Changes to an antibody Fv and their predicted effects on binding

The target was a gamma-butyrobetaine hydroxylase-like N-terminal domain-containing protein from Planctomycetia.

Target sequence: MALSLDRIEGTTMTPSAINRHDDIKQLQVVWPDGLDVMVSYRQVRLECHCAHCVDEWTGKPLLDPDTVPLDVAIEKLELRGNYAIKISWTDGHDTGLYTWTRLAEITRNDDSSTI

Starting Fv, numbered sequentially along each chain: VH: QVQLQQSDAELVKPGASVKISCKASGYKIYRPAIHWAKQKPEQGLEWIGYIIPTNDVAKYNEKFKGKATLTADKSSSTAYMQLNSLTSEDSAVYFCKRPTPGHWGQGTTLTVSS VL: DIQMTQSPASLSVSVGETVTITCRASENELILLAWYQQKQGKSPQLLVYAFGQRYDGVPSRFSGSGSGTQYSLKINSLQSEDFGSYYCQHLFGLPYTFGGGTRLEIK

Computed backbone of the complex, before any changes:
Amino acid sequence: MALSLDRIEGTTMTPSAINRHDDIKQLQVVWPDGLDVMVSYRQVRLECHCAHCVDEWTGKPLLDPDTVPLDVAIEKLELRGNYAIKISWTDGHDTGLYTWTRLAEITRNDDSSTI
Amino acid sequence: QVQLQQSDAELVKPGASVKISCKASGYKIYRPAIHWAKQKPEQGLEWIGYIIPTNDVAKYNEKFKGKATLTADKSSSTAYMQLNSLTSEDSAVYFCKRPTPGHWGQGTTLTVSS
Amino acid sequence: DIQMTQSPASLSVSVGETVTITCRASENELILLAWYQQKQGKSPQLLVYAFGQRYDGVPSRFSGSGSGTQYSLKINSLQSEDFGSYYCQHLFGLPYTFGGGTRLEIK
Repeated sequence: MALSLDRIEGTTMTPSAINRHDDIKQLQVVWPDGLDVMVSYRQVRLECHCAHCVDEWTGKPLLDPDTVPLDVAIEKLELRGNYAIKISWTDGHDTGLYTWTRLAEITRNDDSSTI
Repeated sequence: QVQLQQSDAELVKPGASVKISCKASGYKIYRPAIHWAKQKPEQGLEWIGYIIPTNDVAKYNEKFKGKATLTADKSSSTAYMQLNSLTSEDSAVYFCKRPTPGHWGQGTTLTVSS
Repeated sequence: DIQMTQSPASLSVSVGETVTITCRASENELILLAWYQQKQGKSPQLLVYAFGQRYDGVPSRFSGSGSGTQYSLKINSLQSEDFGSYYCQHLFGLPYTFGGGTRLEIK
């Protein structure tokens, strides 16, 4: 079991840059250790962990992937405090809050470091 | 150990075009974007745009649309910036860079002399 | 497009003094910001990113802060190696606009 660098040091890294690429529907997250990762909007939408998307008590998914449009896009992207971004989606979902820890989980998975 | 190595200084005449290269070594597949900036001594740094070599997506500062064309060759890990219709206002040092952590090329000095 | 207005344009100070350089964003929303140091003839180097986090290896006399539209880089107890130019850059959405720069001259 490997831990990410940010988990090993006990503090979640803060992204150094964030950008939306609406023409290809990808979110770019740049990390201070040099990681520069692109993830699709649909993947980020499917990995929302708000109370409407994941059961608070069991952690099981509540979101049906088939309800998320293939062309889902970002309506609004904003920083929330110094700890998260909030994304309002074109499918009407606007409770998506992504902490730096959650973004690290999503962007590390998109690195395709799988089996 | 990411390095960005830029092409040599250029001396060109007004109206010409120039193509500046930026070769990345130590590059990882998750580090797609190469940014470009212009620096004149009296005017500081200006962001020109970026290119993502893996899919050739380029974005530009509106000020540089039509002036700069960004391309890349992912097989050689090299990004290029072409500057067209050169004038003395284009004389500057041009840097390629990653957005962060701050891996910058060494700079390419362009002198446009009439 | 967001503009970054940096001040002062230049400063002449002595070793040991404390310096504050500011960037003002044209839009009232949170941004990710970087601060760079550039010595003459060299490429810029990152000092501070995001919400004031120091980049690895940067001396603790450098600190960043900000809220709203006002962002600052502070240099405590200036050293002779700190002379050069300083720039801020907006890094949350495009365009990735630079501030106009501050030239720091050591008396």

Every structure and binding effect described here was predicted by computation, not measured.

1. The first mutant, light Y96L, gave a large loss of predicted affinity against the starting design, our initial template. Light Tyr96, in CDR-L3, had only grazed target Ala17, Ile18 and Asn19, yet with leucine the Fv could not be placed reliably on the target. Such faint contacts did not explain the loss; perhaps the ring supported the loop. The template stayed.

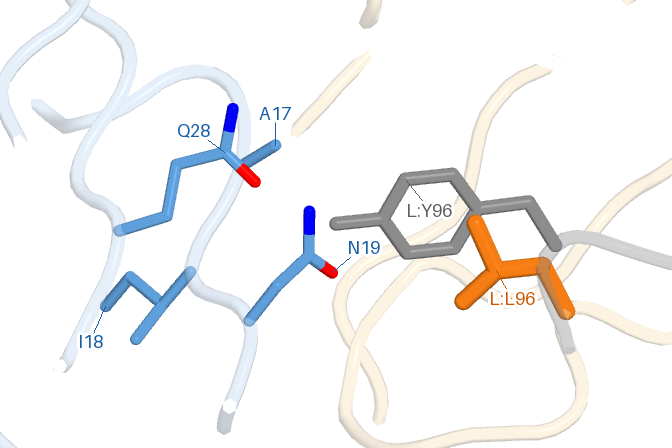
Light Y96L near target Ala17, Ile18, Asn19 and Gln28, with the old side chain gray, the new one orange and target residues blue. Here and below, any dashes link polar atoms that lie close in one sampled model; the text counts only contacts that most of the models share.

2. Compared with the template, the mutant carrying light I31L+F92L showed a steep drop in predicted affinity and was set aside. Light Ile31 had merely brushed target Leu79, whereas light Phe92 had nestled among target Ile18, Leu77, Glu78, Leu79 and Ile85. No trustworthy complex emerged. Removing a ring from that largely hydrophobic patch was the likelier cause, though this mutant could not separate the two changes.

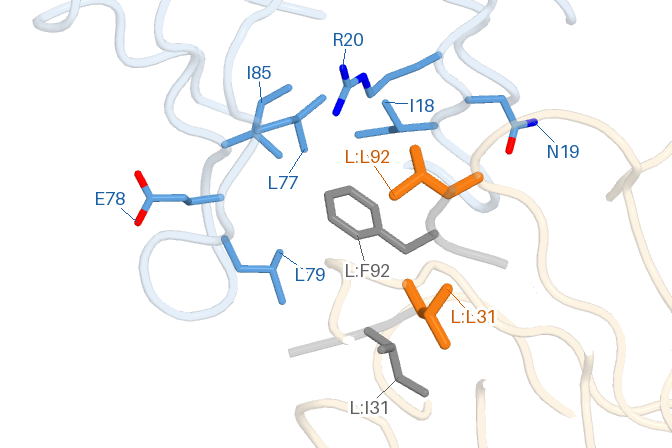
Light I31L+F92L beside target Ile18, Leu77, Glu78, Leu79 and Ile85.

3. The effect of heavy I34L+N55Y on predicted affinity was beneficial, and this mutant became the template. Heavy position 34 made no lasting target contact with either side chain. In CDR-H2, heavy Asn55 had hardly reached target Ile24, but tyrosine lay against Ile24 and Gln26 and hydrogen-bonded to the latter. Heavy Ile52 moved its contact from target Met38 to His21, heavy Pro101 met target Pro32, and the heavy Thr100 backbone bonded to target Ser16. Meanwhile, heavy Tyr30 and Arg98 let go of target Leu35 and Gly34, respectively. The tyrosine's reach plausibly helped, but the credit belonged to the pair.

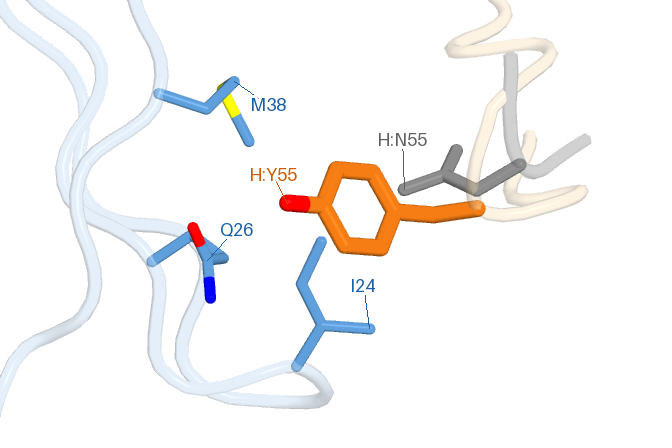
Heavy N55Y with target Ile24, Gln26 and Met38.

4. Bearing light F92L alone, the Fv was predicted to bind far less strongly, so the template kept its phenylalanine. The ring's contacts with target Ile18, Leu77, Glu78, Leu79 and Ile85 gave way to an uncertain binding mode. Since leucine is also hydrophobic, the patch seemed to need the size or flat shape of the ring. This change could have accounted for the second mutant's loss.

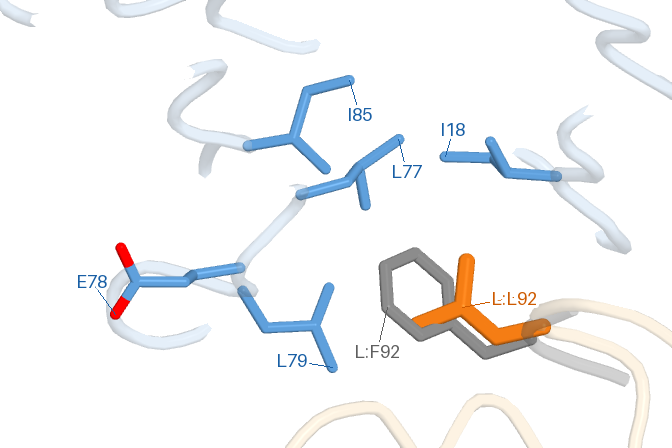
Light F92L among target Ile18, Leu77, Glu78, Leu79 and Ile85.

5. For heavy Y55F, the computed binding outlook was likely neutral. Phenylalanine gave up the hydrogen bond to target Gln26, but still rested on Ile24 and Gln26 and also reached Met38. The hydroxyl thus appeared dispensable, or the extra packing made up for it. Tyrosine remained in the template.

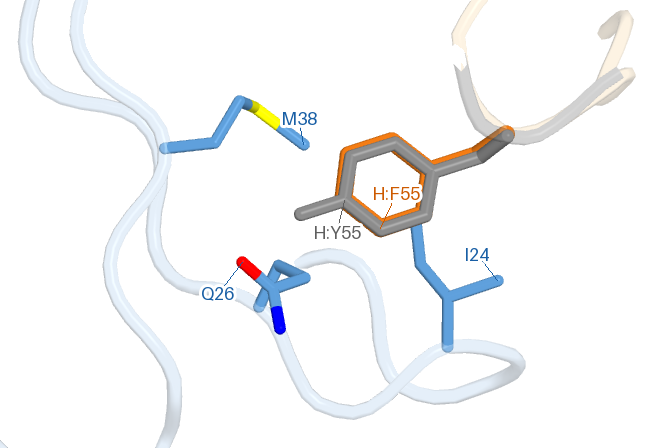
Heavy Y55F against target Ile24, Gln26 and Met38.

6. Heavy P32A left predicted affinity about level with the template, which was retained. In CDR-H1, proline had touched target Asp36 and Met38, while alanine reached only Asp36. Heavy Arg98 regained its hydrogen bond to the target Gly34 backbone, and heavy Thr100 lost its backbone bond to target Ser16. The proline ring apparently was not essential.

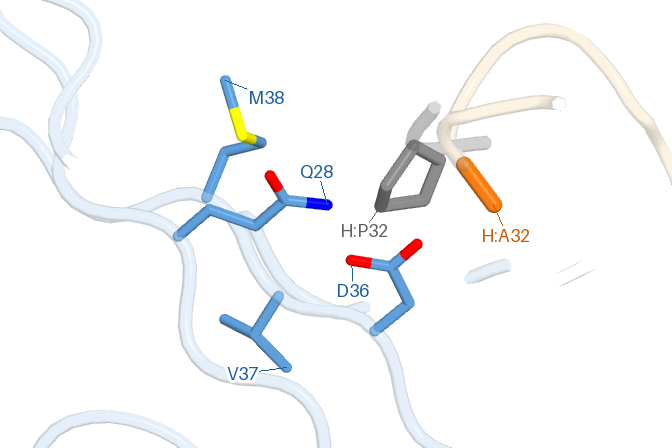
Heavy P32A near target Gln28, Asp36, Val37 and Met38.

7. Relative to the template, the mutant with heavy P32H + light G93N lost predicted affinity and was dropped. The histidine kept contact with target Asp36 and added hydrogen bonds to it, including to its backbone. The asparagine preserved glycine's backbone bond to target Ile18 and leaned on Arg20, while heavy Arg98 again bonded to target Gly34. The added contacts did not explain the loss. Either larger, polar residue might have cost more in strain or shed water than it returned.

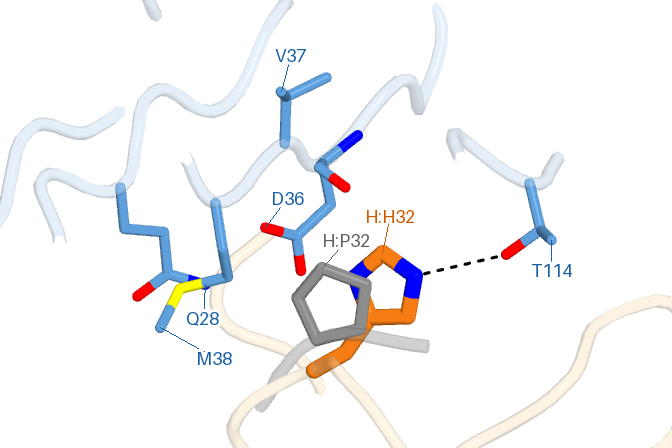
Heavy P32H beside target Gln28, Asp36, Val37 and Met38.

8. The effect of light L94A on modelled affinity was severely detrimental, and the template kept leucine. Both residues hydrogen-bonded to target Asn19 through their backbone, but only leucine also packed against it. A new contact between heavy Ile52 and target Met38 did not compensate. The larger side chain probably mattered for covering target Asn19, perhaps sheltering that bond from water.

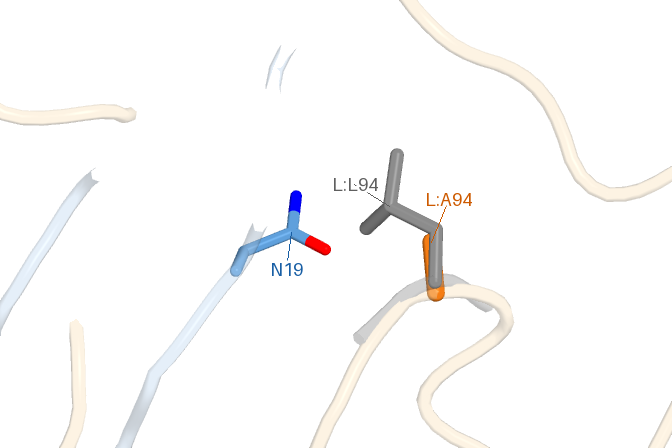
Light L94A next to target Asn19.

9. With light L91F, the Fv was expected to bind less strongly, and the template stood. Like leucine, phenylalanine sat against target Ala17 and paired its backbone with that of Ile18. Elsewhere, heavy Tyr55 lost its hydrogen bond to target Gln26 and light Ala50 left target Thr14, although heavy Arg98 bonded to target Gly34. The bulkier ring may have nudged the whole Fv out of its best fit.

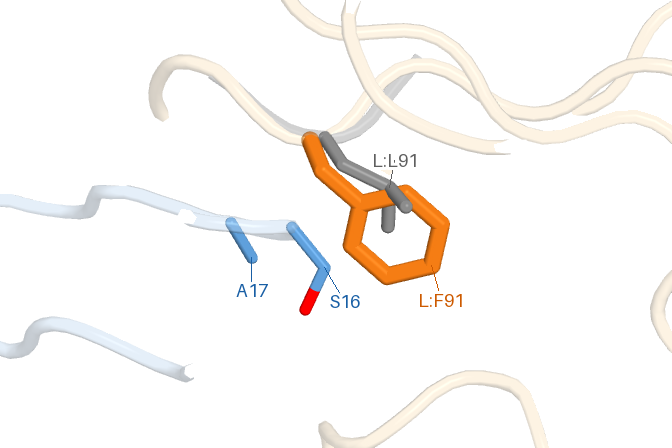
Light L91F with target Ser16 and Ala17.

10. For heavy A33S, the computed binding outlook was positive, and this mutant became the template. Alanine, in CDR-H1, had only skimmed target Gln28 and Asp36; serine hydrogen-bonded to both. A small hydroxyl seemed well suited here, reaching two polar partners with little added bulk. The predicted gain came despite light Tyr96 losing its packing against target Asn19.

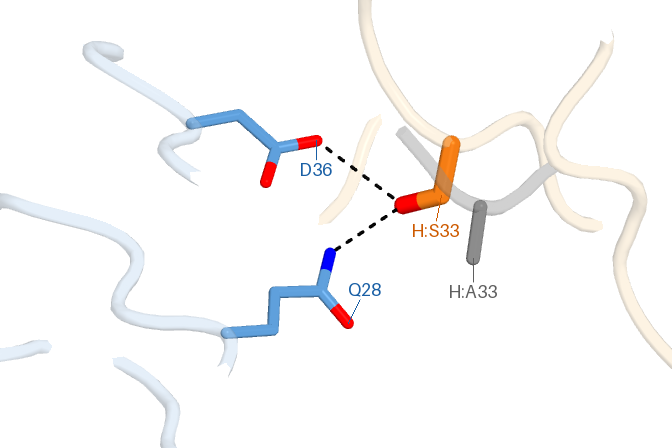
Heavy A33S beside target Gln28 and Asp36.

11. Heavy T100G came out near parity in predicted affinity, leaving the template unchanged. In CDR-H3, threonine had bonded through its backbone to target Ser16, whereas glycine made only glancing contact with Ser16 and Val30. Neither that bond nor the threonine side chain appeared to contribute much on balance.

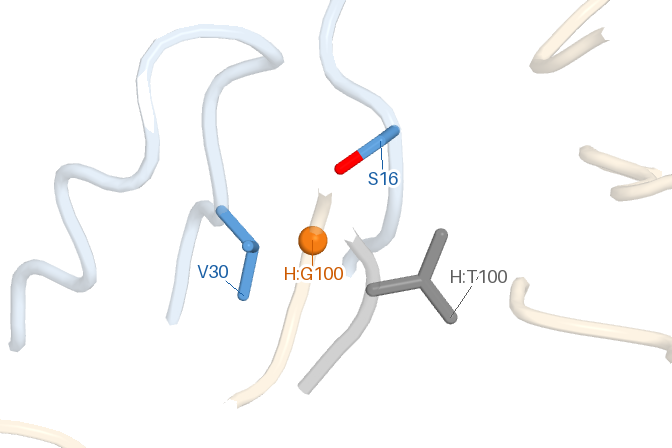
Heavy T100G near target Ser16 and Val30.

12. Set against the template, the mutant carrying light F92V+G93A showed a large loss of predicted affinity and went no further. Light Phe92 had covered the patch around target Ile18 and Leu79, and light Gly93 had paired its backbone with target Ile18. The mutant yielded no dependable bound structure. Valine probably filled the patch poorly, as leucine seemed to, though the alanine might have added to the damage.

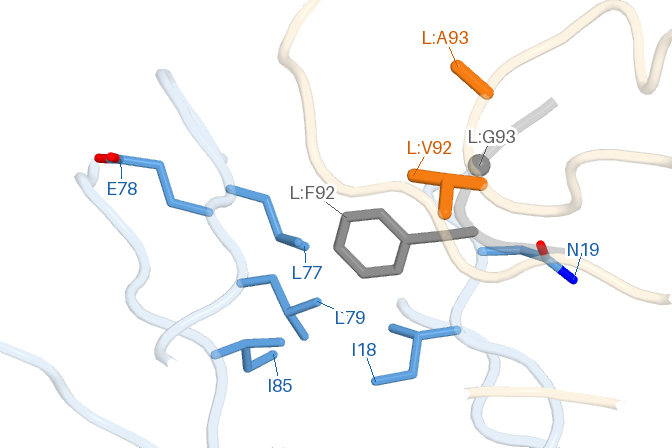
Light F92V+G93A among target Ile18, Asn19, Leu77, Leu79 and Ile85.

13. The expected effect of heavy V57Y + light L30G on affinity was detrimental, and neither change was kept. Heavy Val57 had scarcely met target Asp23 and Ile24; tyrosine pressed against both and hydrogen-bonded to Asp23. Light Leu30, however, had covered target Leu79 and Gly81, and glycine only brushed Leu79. The lost hydrophobic cover may have outweighed the new contacts, but neither change was tried alone.

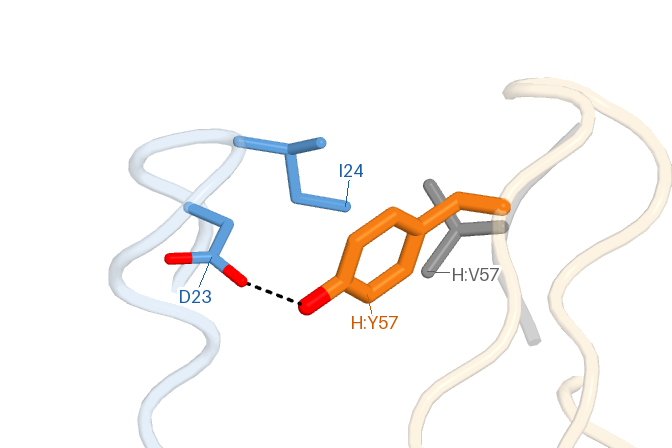
Heavy V57Y with target Asp23 and Ile24.

14. Bearing heavy T100G + light G93N, the Fv was predicted to bind more weakly, and the template held. Heavy Gly100 again traded the backbone bond to target Ser16 for faint contacts with Ser16 and Val30, while light Asn93 kept the backbone pairing with target Ile18. Because heavy T100G alone had been about neutral, suspicion fell on the asparagine.

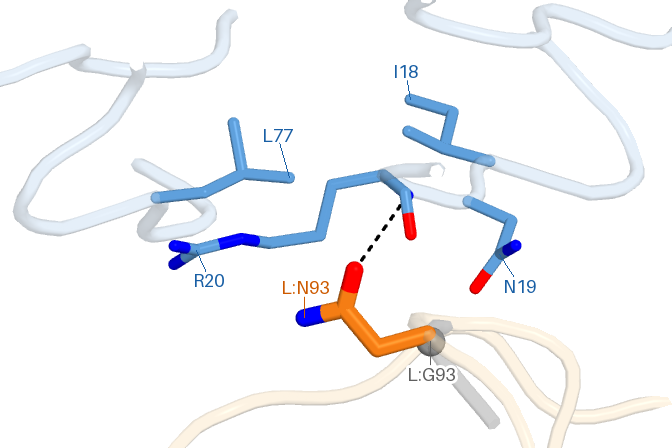
Light G93N near target Ile18, Asn19, Arg20 and Leu77.

15. For light G93N alone, the computed binding outlook was negative, so the template kept glycine. Asparagine retained the backbone bond to target Ile18 and added contact with Arg20. Heavy Arg98 gained its bond to target Gly34 and heavy Thr100 lost its bond to target Ser16, but the same exchange had accompanied the neutral sixth mutant. The contacts thus offered no clear cause; glycine may have allowed a backbone shape or close approach that asparagine hindered. This change could also have explained the seventh and fourteenth mutants.

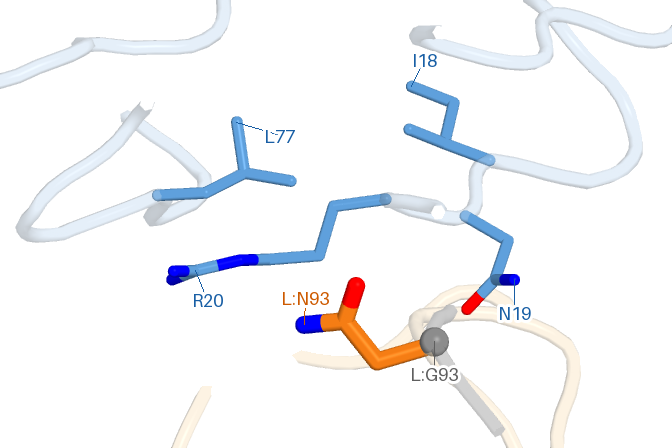
Light G93N alongside target Ile18, Asn19, Arg20 and Leu77.

The best design overall was the tenth mutant, carrying heavy A33S+I34L+N55Y and the original light chain. Its interface was modelled with confidence, and its predicted binding was far better than the starting design's.

Final sequence: VH: QVQLQQSDAELVKPGASVKISCKASGYKIYRPSLHWAKQKPEQGLEWIGYIIPTYDVAKYNEKFKGKATLTADKSSSTAYMQLNSLTSEDSAVYFCKRPTPGHWGQGTTLTVSS VL: DIQMTQSPASLSVSVGETVTITCRASENELILLAWYQQKQGKSPQLLVYAFGQRYDGVPSRFSGSGSGTQYSLKINSLQSEDFGSYYCQHLFGLPYTFGGGTRLEIK

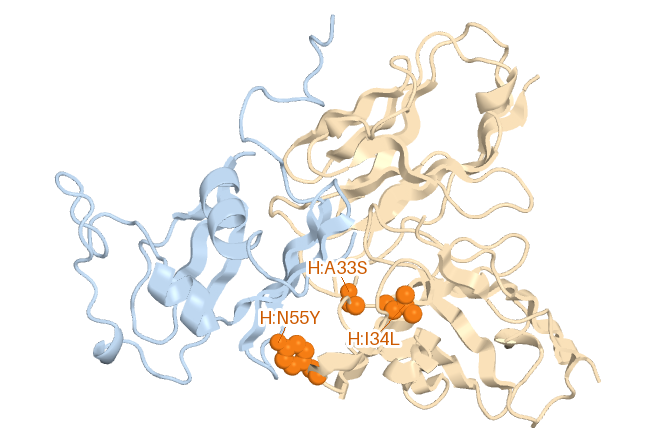
The whole final complex, with the target pale blue, the binder pale orange and the side chains of heavy A33S+I34L+N55Y as orange spheres.

So what did this target want from a binder? In the light chain, the predictions favored an intact CDR-L3: leucine at 91 against target Ala17, phenylalanine at 92 in the hydrophobic patch around target Ile18, Leu79 and Ile85, glycine at 93 along the target backbone, leucine at 94 over target Asn19, and tyrosine at 96.

In the heavy chain, they favored a small hydroxyl at 33 for target Gln28 and Asp36, and an aromatic ring at 55 against target Ile24 and Gln26, the latter seen only alongside heavy Leu34. Heavy positions 32 and 100 tolerated smaller residues.

The predictions argued against aliphatic replacements at light 92, smaller side chains at light 94 or 96, a ring at light 91, asparagine at light 93 and, less certainly, stripping the side chain from light 30. Overall, they favored preserving the light chain's close fit while adding contacts from the heavy chain.